A minibinder against a putative transcriptional regulator from Alteromonadales

The chemical problem at this site was to satisfy two kinds of surface at once: a strand edge, which offers backbone hydrogen bonds, and an adjoining face of aromatic and aliphatic side chains bordered by charges. The target was a putative transcriptional regulator from Alteromonadales, possibly a single domain of it. All structures and outcomes here are model predictions, untested at the bench.

Target sequence: MKSFPFYEISASAGVGLLAEVEERPKTISFEPHWLRNEIGVYPNNVFLMLVDGDSMQPTLKNGSMIMVNRDVDNLSDGVYVMRHDNNLLVKRLQMLPGGIIRVKSDNTMYDPWEITKSQLDGEELALIGRVVWTGQKM

Starting binder, 68 residues: SNTQILEYEFRLYDANGKLLVAKRVDIEAPRDLNTPEARQELYERIGEKLVEVAEEYRRKRKAEEAQQ

Predicted structure:
């Protein structure tokens, strides 16, 4: 039985707080072998965080908890955590032809924007991981 | 009382983003979540429930495979 790191992080806290929490993770115990094969979660590569804001409503309400897998082998459609400058963002990514990625907020009050895959490895923007579990407070 | 019942909807996804489980759960938690200790209690109970939900999914998958 292995434990997953469990960090109390909010999107507004940014990457700096994520690094600090990784030194002293709290853990949740699982039987991880089937989780890796079925869900793609491996303890070394996951963390939990809180959603801050309303950009992903109604999918994720403010204060929802998400589990993020940093080991993204294939970039496909899904919900991801990204770093923009010093802030963490939760967004829906849609893969478009020509290496274009549409970055969407599920809350339609927010406009989508487009990036290239090379921009996800730049100074202003970085991919942190894919959301593999959510706990939405009802 | 010093406790409350929080209702969550848990959703688990596979490596390709496919929804595997969606389930509403009740979590007993401290009423005041302003301290790290109280939040740790909540997180531990959430983790226990997540294991339960994940194991239930695995059992259903094995049963479905046995019917084929």

In the starting complex, the binder's first strand paired with the target's V132 to M138 segment through the backbones of E7, E9, R11 and Y13. The binder's helix lay across target F6, F30, W34, M65 and W133. A script chose the substitutions, and each mutant was built on and compared with the incumbent, the best design up to that point.

Mutant 1. G47M underperformed in silico. Binder G47, in the helix, had only grazed target I28 and F30. Methionine offered a long nonpolar side chain where there had been none, but the mutant could not be docked with confidence, so no contacts were available to explain the result. The starting design remained the incumbent.

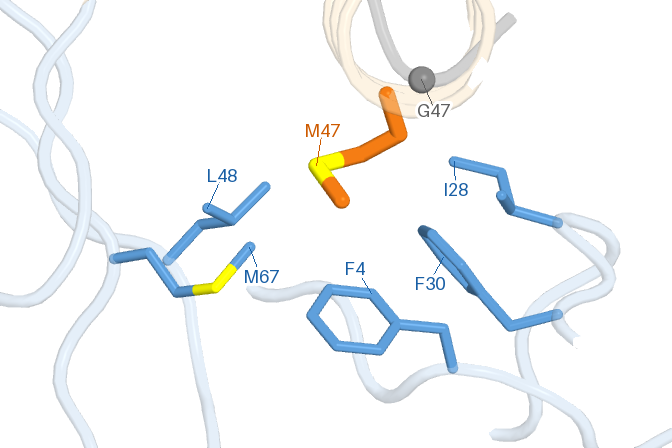
G47M near target I28, F30 and L48, with the old side chain gray, the new one orange and target residues blue. Only one of the repeated predictions is pictured each time, with dashes for its possible hydrogen bonds; the description keeps to bonds found in a majority of the models.

Mutant 2. Y13W was predicted to be neutral and was not kept. This first-strand position retained its backbone hydrogen bond to target V132, while its packing moved from V132 to target W133 and T134. Binder A15 lost its backbone bond to target I39, which may have offset the broader reach of the indole.

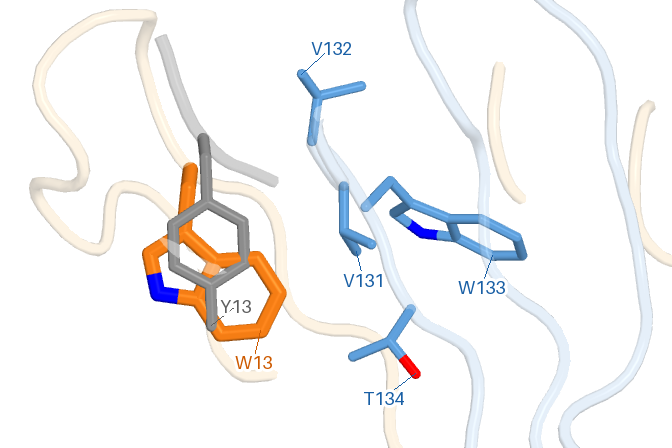
Y13W beside target V132, W133 and T134.

Mutant 3. With R11W, computed binding went down sharply. Binder R11 had bonded to target T134 through its backbone, in the middle of the paired strand, and the mutant gave no reliable complex. Tryptophan has the same backbone groups, so its rigid bulk or the loss of the charge was the likelier cause. It was discarded.

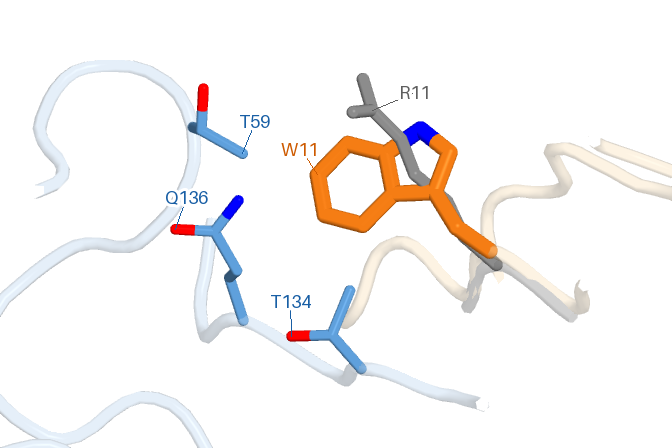
R11W with target T59, T134 and Q136.

Mutant 4. Y8F, I46V and A54V together were computed to be highly unfavorable. In the incumbent, strand residue Y8 lay against target G135, Q136 and K137; in the helix, I46 met target M65 and W133, and A54 met target W34. The substitutions removed a hydroxyl, shortened one side chain and enlarged another. No trustworthy pose emerged, the effects could not be separated, and none was kept.

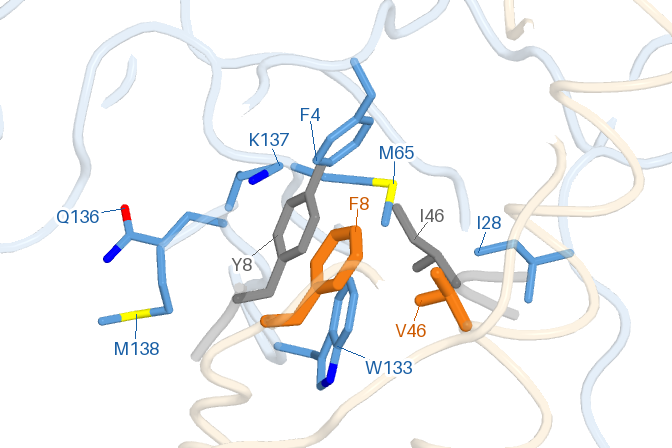
Y8F and I46V with target M65, W133, Q136 and K137.

Mutant 5. Y8Q underperformed by a wide margin and was dropped. The model no longer settled on a binding mode. Glutamine is polar but lacks the flat ring that binder Y8 had laid along target G135 to K137, which suggested that polarity alone was insufficient here.

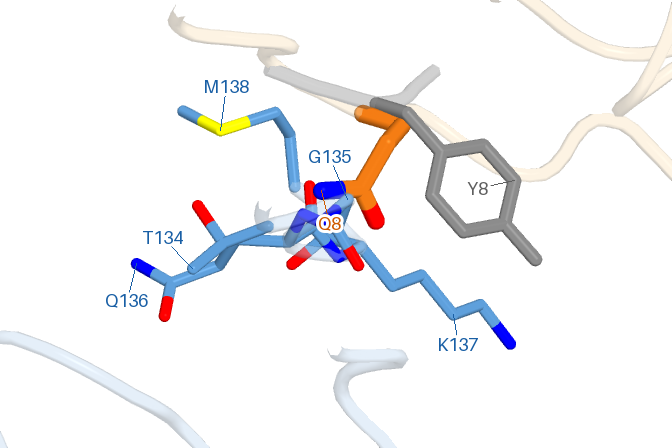
Y8Q, laid onto the earlier design's pose, beside target G135, Q136 and K137.

Mutant 6. F10H, Y13W and Q40M improved the modelled interface greatly. On the binder's strand, H10 kept the phenylalanine's contact with target W133 but not with G135, and W13 held its backbone bond to target V132 while covering V132, W133 and T134. In the helix, M40 still met target K26 and also reached F6, a suitable partner for a nonpolar side chain. Binder L12, D14 and Y43 gained contacts with target W34, I39 and L50, respectively. Since Y13W alone had been neutral, the gain probably depended on one or both of the other substitutions, but none could be credited individually. This mutant became the incumbent.

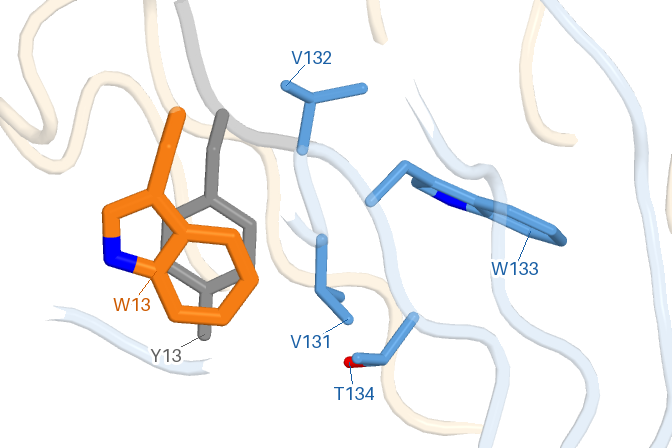
Y13W with target V131, V132, W133 and T134.

Mutant 7. E44M was predicted to be strongly deleterious. Helix residue E44 had made no lasting contact with the target, whereas methionine leaned on target K26. Binder H10 gained target G135, binder L50 moved from target W34 to F30, binder R58 moved from target E38 to W34, and binder D14 lost target I39. This rearrangement, or the removal of a negative charge near the target lysine, may have outweighed the new packing. E44 was retained.

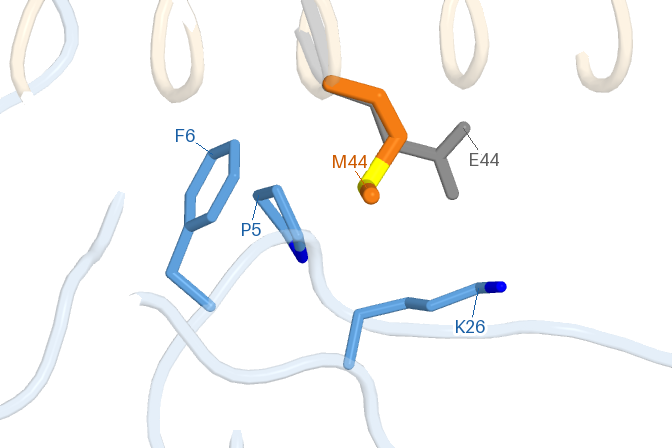
E44M near target P5, F6 and K26, with the old binder laid onto the new pose.

Mutant 8. G47M, now made on the new incumbent, outperformed it in silico. Where the helix glycine had lacked any persistent contact, methionine settled among target I28, F30, L48, M65 and W133. Binder H10 gained a hydrogen bond to target W133, and binder I46 gave up target M65. A flexible nonpolar side chain plausibly suited this hydrophobic hollow, but its failure in mutant 1 implied that the benefit depended on the substitutions adopted since. This mutant became the incumbent.

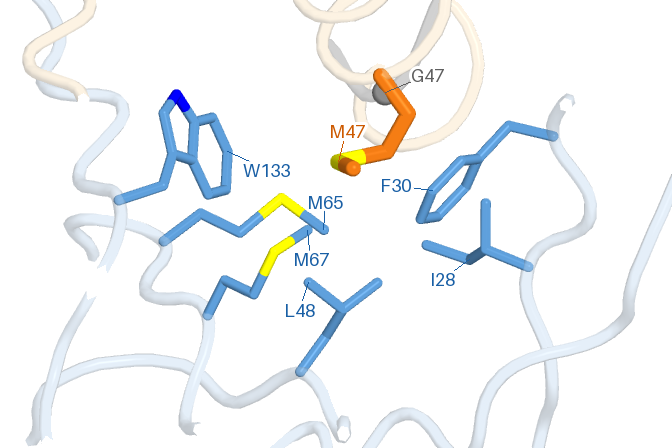
G47M among target I28, F30, L48, M65 and W133.

Mutant 9. The modelled interface deteriorated with V51E. Helix residue V51 had rested on target F30, while glutamate only brushed target W34. Binder D14 and A15 also lost their contacts with target I39. A carboxylate was probably a poor match for this aromatic surface, and valine stayed.

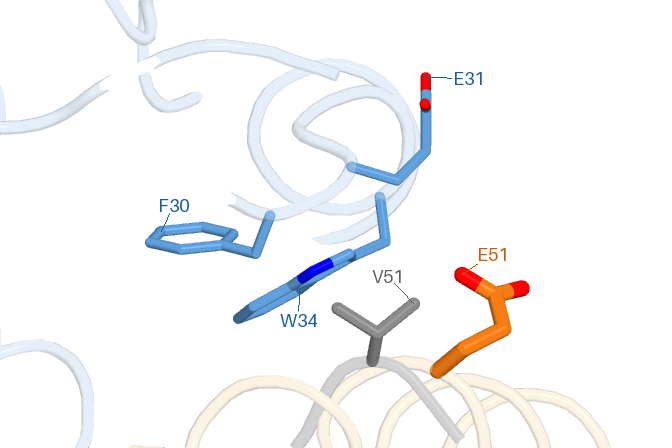
V51E with target F30, E31 and W34.

Mutant 10. Y8F on its own was computed to be very unfavorable. The phenyl ring still lay along target G135, Q136 and K137. Binder R11 gained packing on target T134 and binder E44 formed a salt bridge with target K26, but binder L12 lost target W34, and binder D14 and A15 lost target I39. The hydroxyl evidently mattered to the prediction, although the local contacts did not show why. Tyrosine was kept.

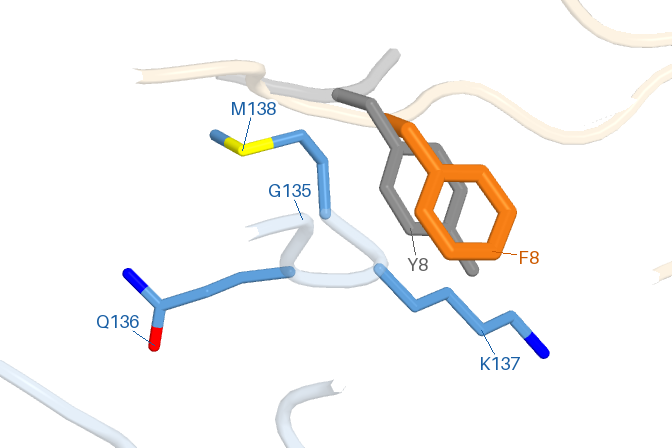
Y8F along target G135, Q136 and K137.

Mutant 11. Computed binding fell steeply with N16D, L20Y and Y43M. The binder's loop residue 16 traded a glancing contact with target R130 for one with D77. On the second strand, Y20 lost the leucine's packing on target I39 and only skimmed E38. In the helix, M43 kept target F6 and M65 and added I28, but lost the tyrosine's contacts with target E8 and L50. Binder W13, A15 and V51 found new partners, while the contacts of binder L12 with target W34 and of binder D14 and A15 with target I39 disappeared. Poorer coverage of target I39 was one possible cause. All three were rejected.

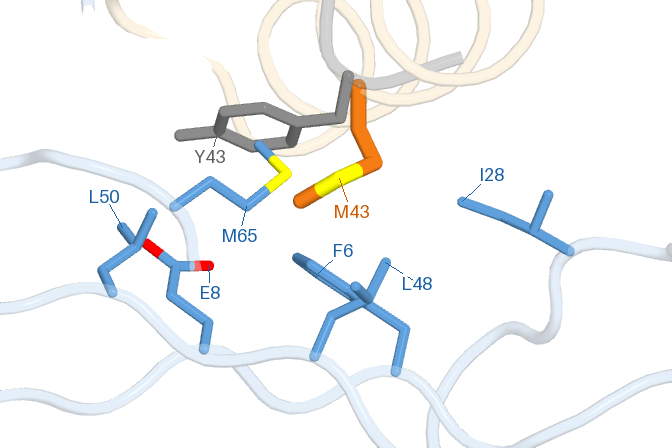
Y43M with target F6, E8, I28, L50 and M65.

Mutant 12. Y8E, L50Y and R58N underperformed badly in silico. At binder position 8, glutamate touched only target Q136, losing G135 and K137. In the helix, Y50 added target F30 and M67 to the leucine's W34 and W133, and N58 met target W34 as well as E38, though without a positive charge to complement the latter. Binder H10 lost its hydrogen bond to target W133, and binder R24 left target M138. Given the single substitutions at position 8, removing that tyrosine was a likely contributor. The incumbent stood.

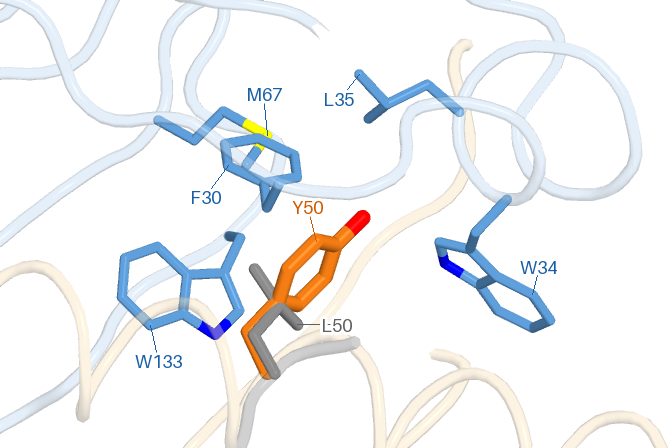
L50Y with target F30, W34, M67 and W133.

Mutant 13. L6Y, E9K and L50F were predicted to be markedly deleterious and were set aside. On the first strand, Y6 packed against target K137, which leucine had hardly reached, and K9 preserved the backbone bond to target Q136 and the contact with M138. Helix residue F50 met target W34 and W133, as leucine had. Binder L12 lost target W34 and binder R24 lost target M138. These modest changes did not explain so large a drop, though the charge reversal or crowding by the phenyl ring may have contributed.

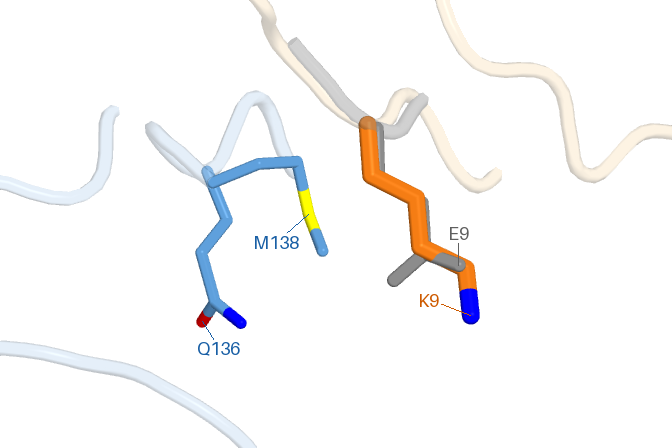
E9K beside target Q136 and M138.

Mutant 14. Computed binding went down with E7D, R11Q and D14N. On the strand, D7 kept the backbone bond to target M138 but no longer packed against it, consistent with its shorter reach. Q11 kept the bond to target T134 and added packing there. In the loop, N14 left target I39 for a marginal contact with V131, and binder A15 and L20 lost I39 too. Binder W13 exchanged target W133 for T59, V79 and V131. The strand pairing thus survived while the packing around it shifted, for which no single substitution could be blamed. None was adopted.

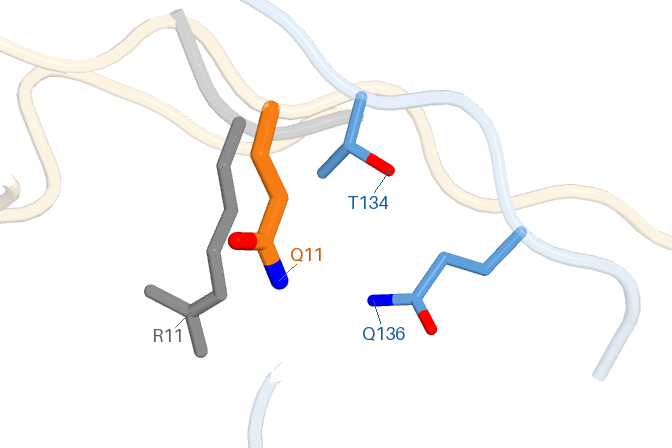
R11Q beside target T134 and Q136.

Mutant 15. With Y8E, E9P and R58S, the modelled interface deteriorated severely. The glutamate at binder position 8 again reached only target Q136. P9 kept a backbone bond to that residue but lost target M138, as did binder E7 entirely. Proline lacks an amide hydrogen and fits poorly in a paired strand, so it may have helped to fray this end. Helix residue S58 added a hydrogen bond to target E38, while binder H10 lost its own to target W133. The mutant was discarded.

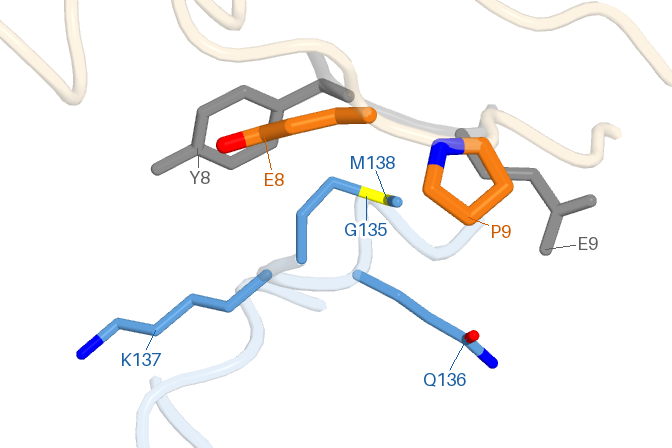
Y8E and E9P along target G135, Q136, K137 and M138.

Mutant 16. P36K left computed binding essentially unchanged. This helix proline had only grazed target K26, and lysine made no sustained contact. The position appeared peripheral to the interface, and the incumbent was retained.

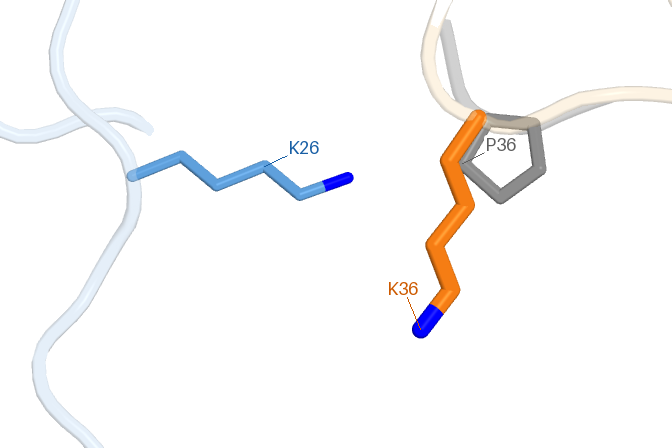
P36K near target K26.

Mutant 17. L6M was computed to be neither favorable nor unfavorable. Methionine packed on target K137, which the leucine on the binder's first strand had scarcely met. A contact with a flexible lysine at the rim probably buried too little to matter, and it was not carried forward.

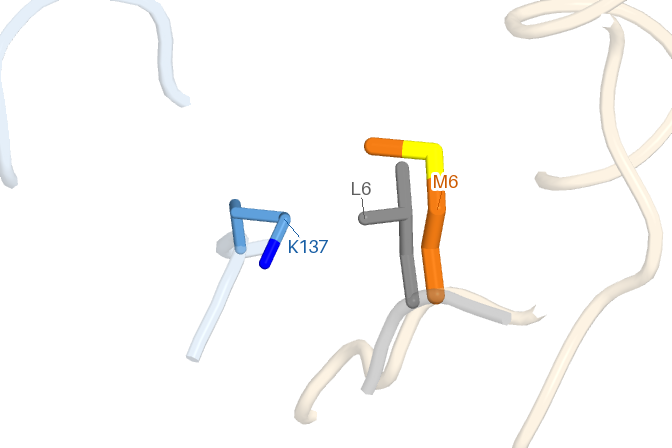
L6M beside target K137.

Mutant 18. A15R performed on a par with the incumbent in silico. This loop position kept its backbone bond to target I39. Arginine added hydrogen bonds to the backbones of target G40 and D71, packing on G40 and a salt bridge with target D73. The cost of desolvating and ordering a long charged side chain may have cancelled these gains. Alanine stayed.

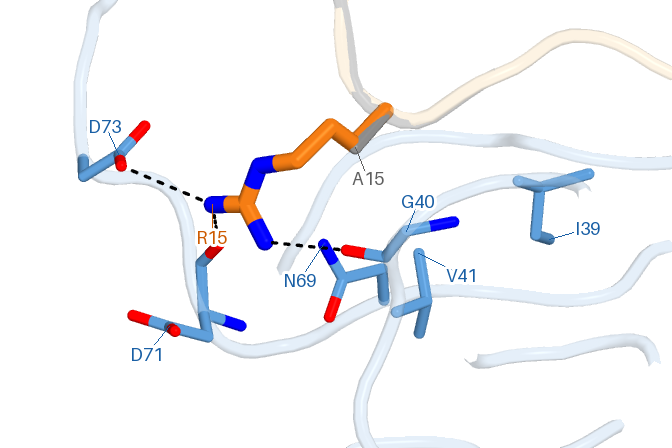
A15R with target I39, G40, D71 and D73.

Mutant 19. Y8F, E9K and N16L were predicted to be highly deleterious. In the incumbent, Y8 and E9 had engaged target G135 to M138 from the first strand, and loop residue N16 had lightly touched target R130. The mutant's placement was too uncertain to assign contacts. Y8F had been very costly alone and may have sufficed here, leaving the other effects unknown. Nothing was carried forward.

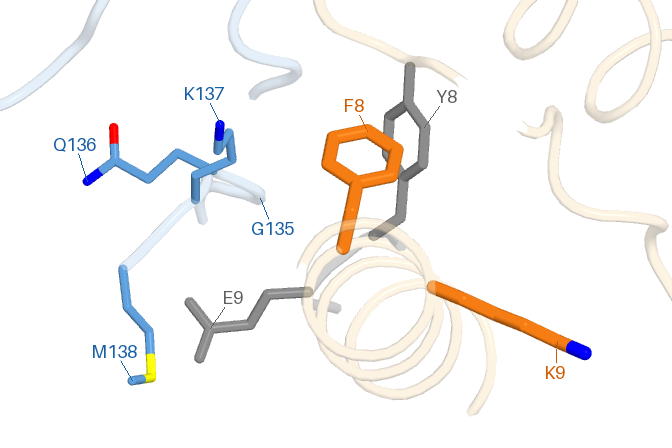
Y8F and E9K with target G135, Q136, K137 and M138.

The best design overall was mutant 8, carrying F10H, Y13W, Q40M and G47M. It far outperformed the starting design in silico, and its interface was modelled with confidence.

Final binder: SNTQILEYEHRLWDANGKLLVAKRVDIEAPRDLNTPEARMELYERIMEKLVEVAEEYRRKRKAEEAQQ

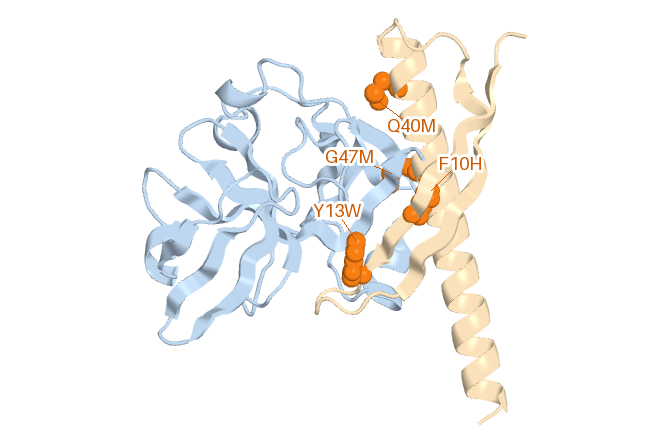
The whole final complex, with the target pale blue, the binder pale orange and the side chains that differ from the start as orange spheres.

The predictions favored, first, an intact binder strand, with the backbones of positions 7, 9, 11 and 13 paired to target M138, Q136, T134 and V132. They favored tyrosine at binder position 8, along target G135 to K137, where neither phenylalanine nor glutamine could stand in. Binder H10 and W13 flanked target W133, and binder L12, D14, A15 and L20 gathered around target I39, whose contacts thinned in several underperforming mutants.

On the helix, the predictions favored nonpolar side chains over the target's hydrophobic face: M40 against target F6, Y43 against target F6 and M65, L50 against target W34 and W133, and V51 against target F30. Methionine at binder position 47 filled the hollow lined by target I28, F30, L48, M65 and W133, but helped only in the background containing H10, W13 and M40. At the edges, binder R39 and R61 formed salt bridges with target E8 and E38, although their contribution was never isolated.

The substitutions to avoid, according to the model, were tryptophan at binder position 11, methionine in place of E44 and glutamate at position 51. Aromatic residues at binder position 50 and proline at 9 were suspect, but appeared only in combinations. Added rim contacts from binder positions 6 and 15 brought no predicted gain. Overall, the predictions favored filling the hydrophobic hollow while preserving the strand pairing and its tyrosine.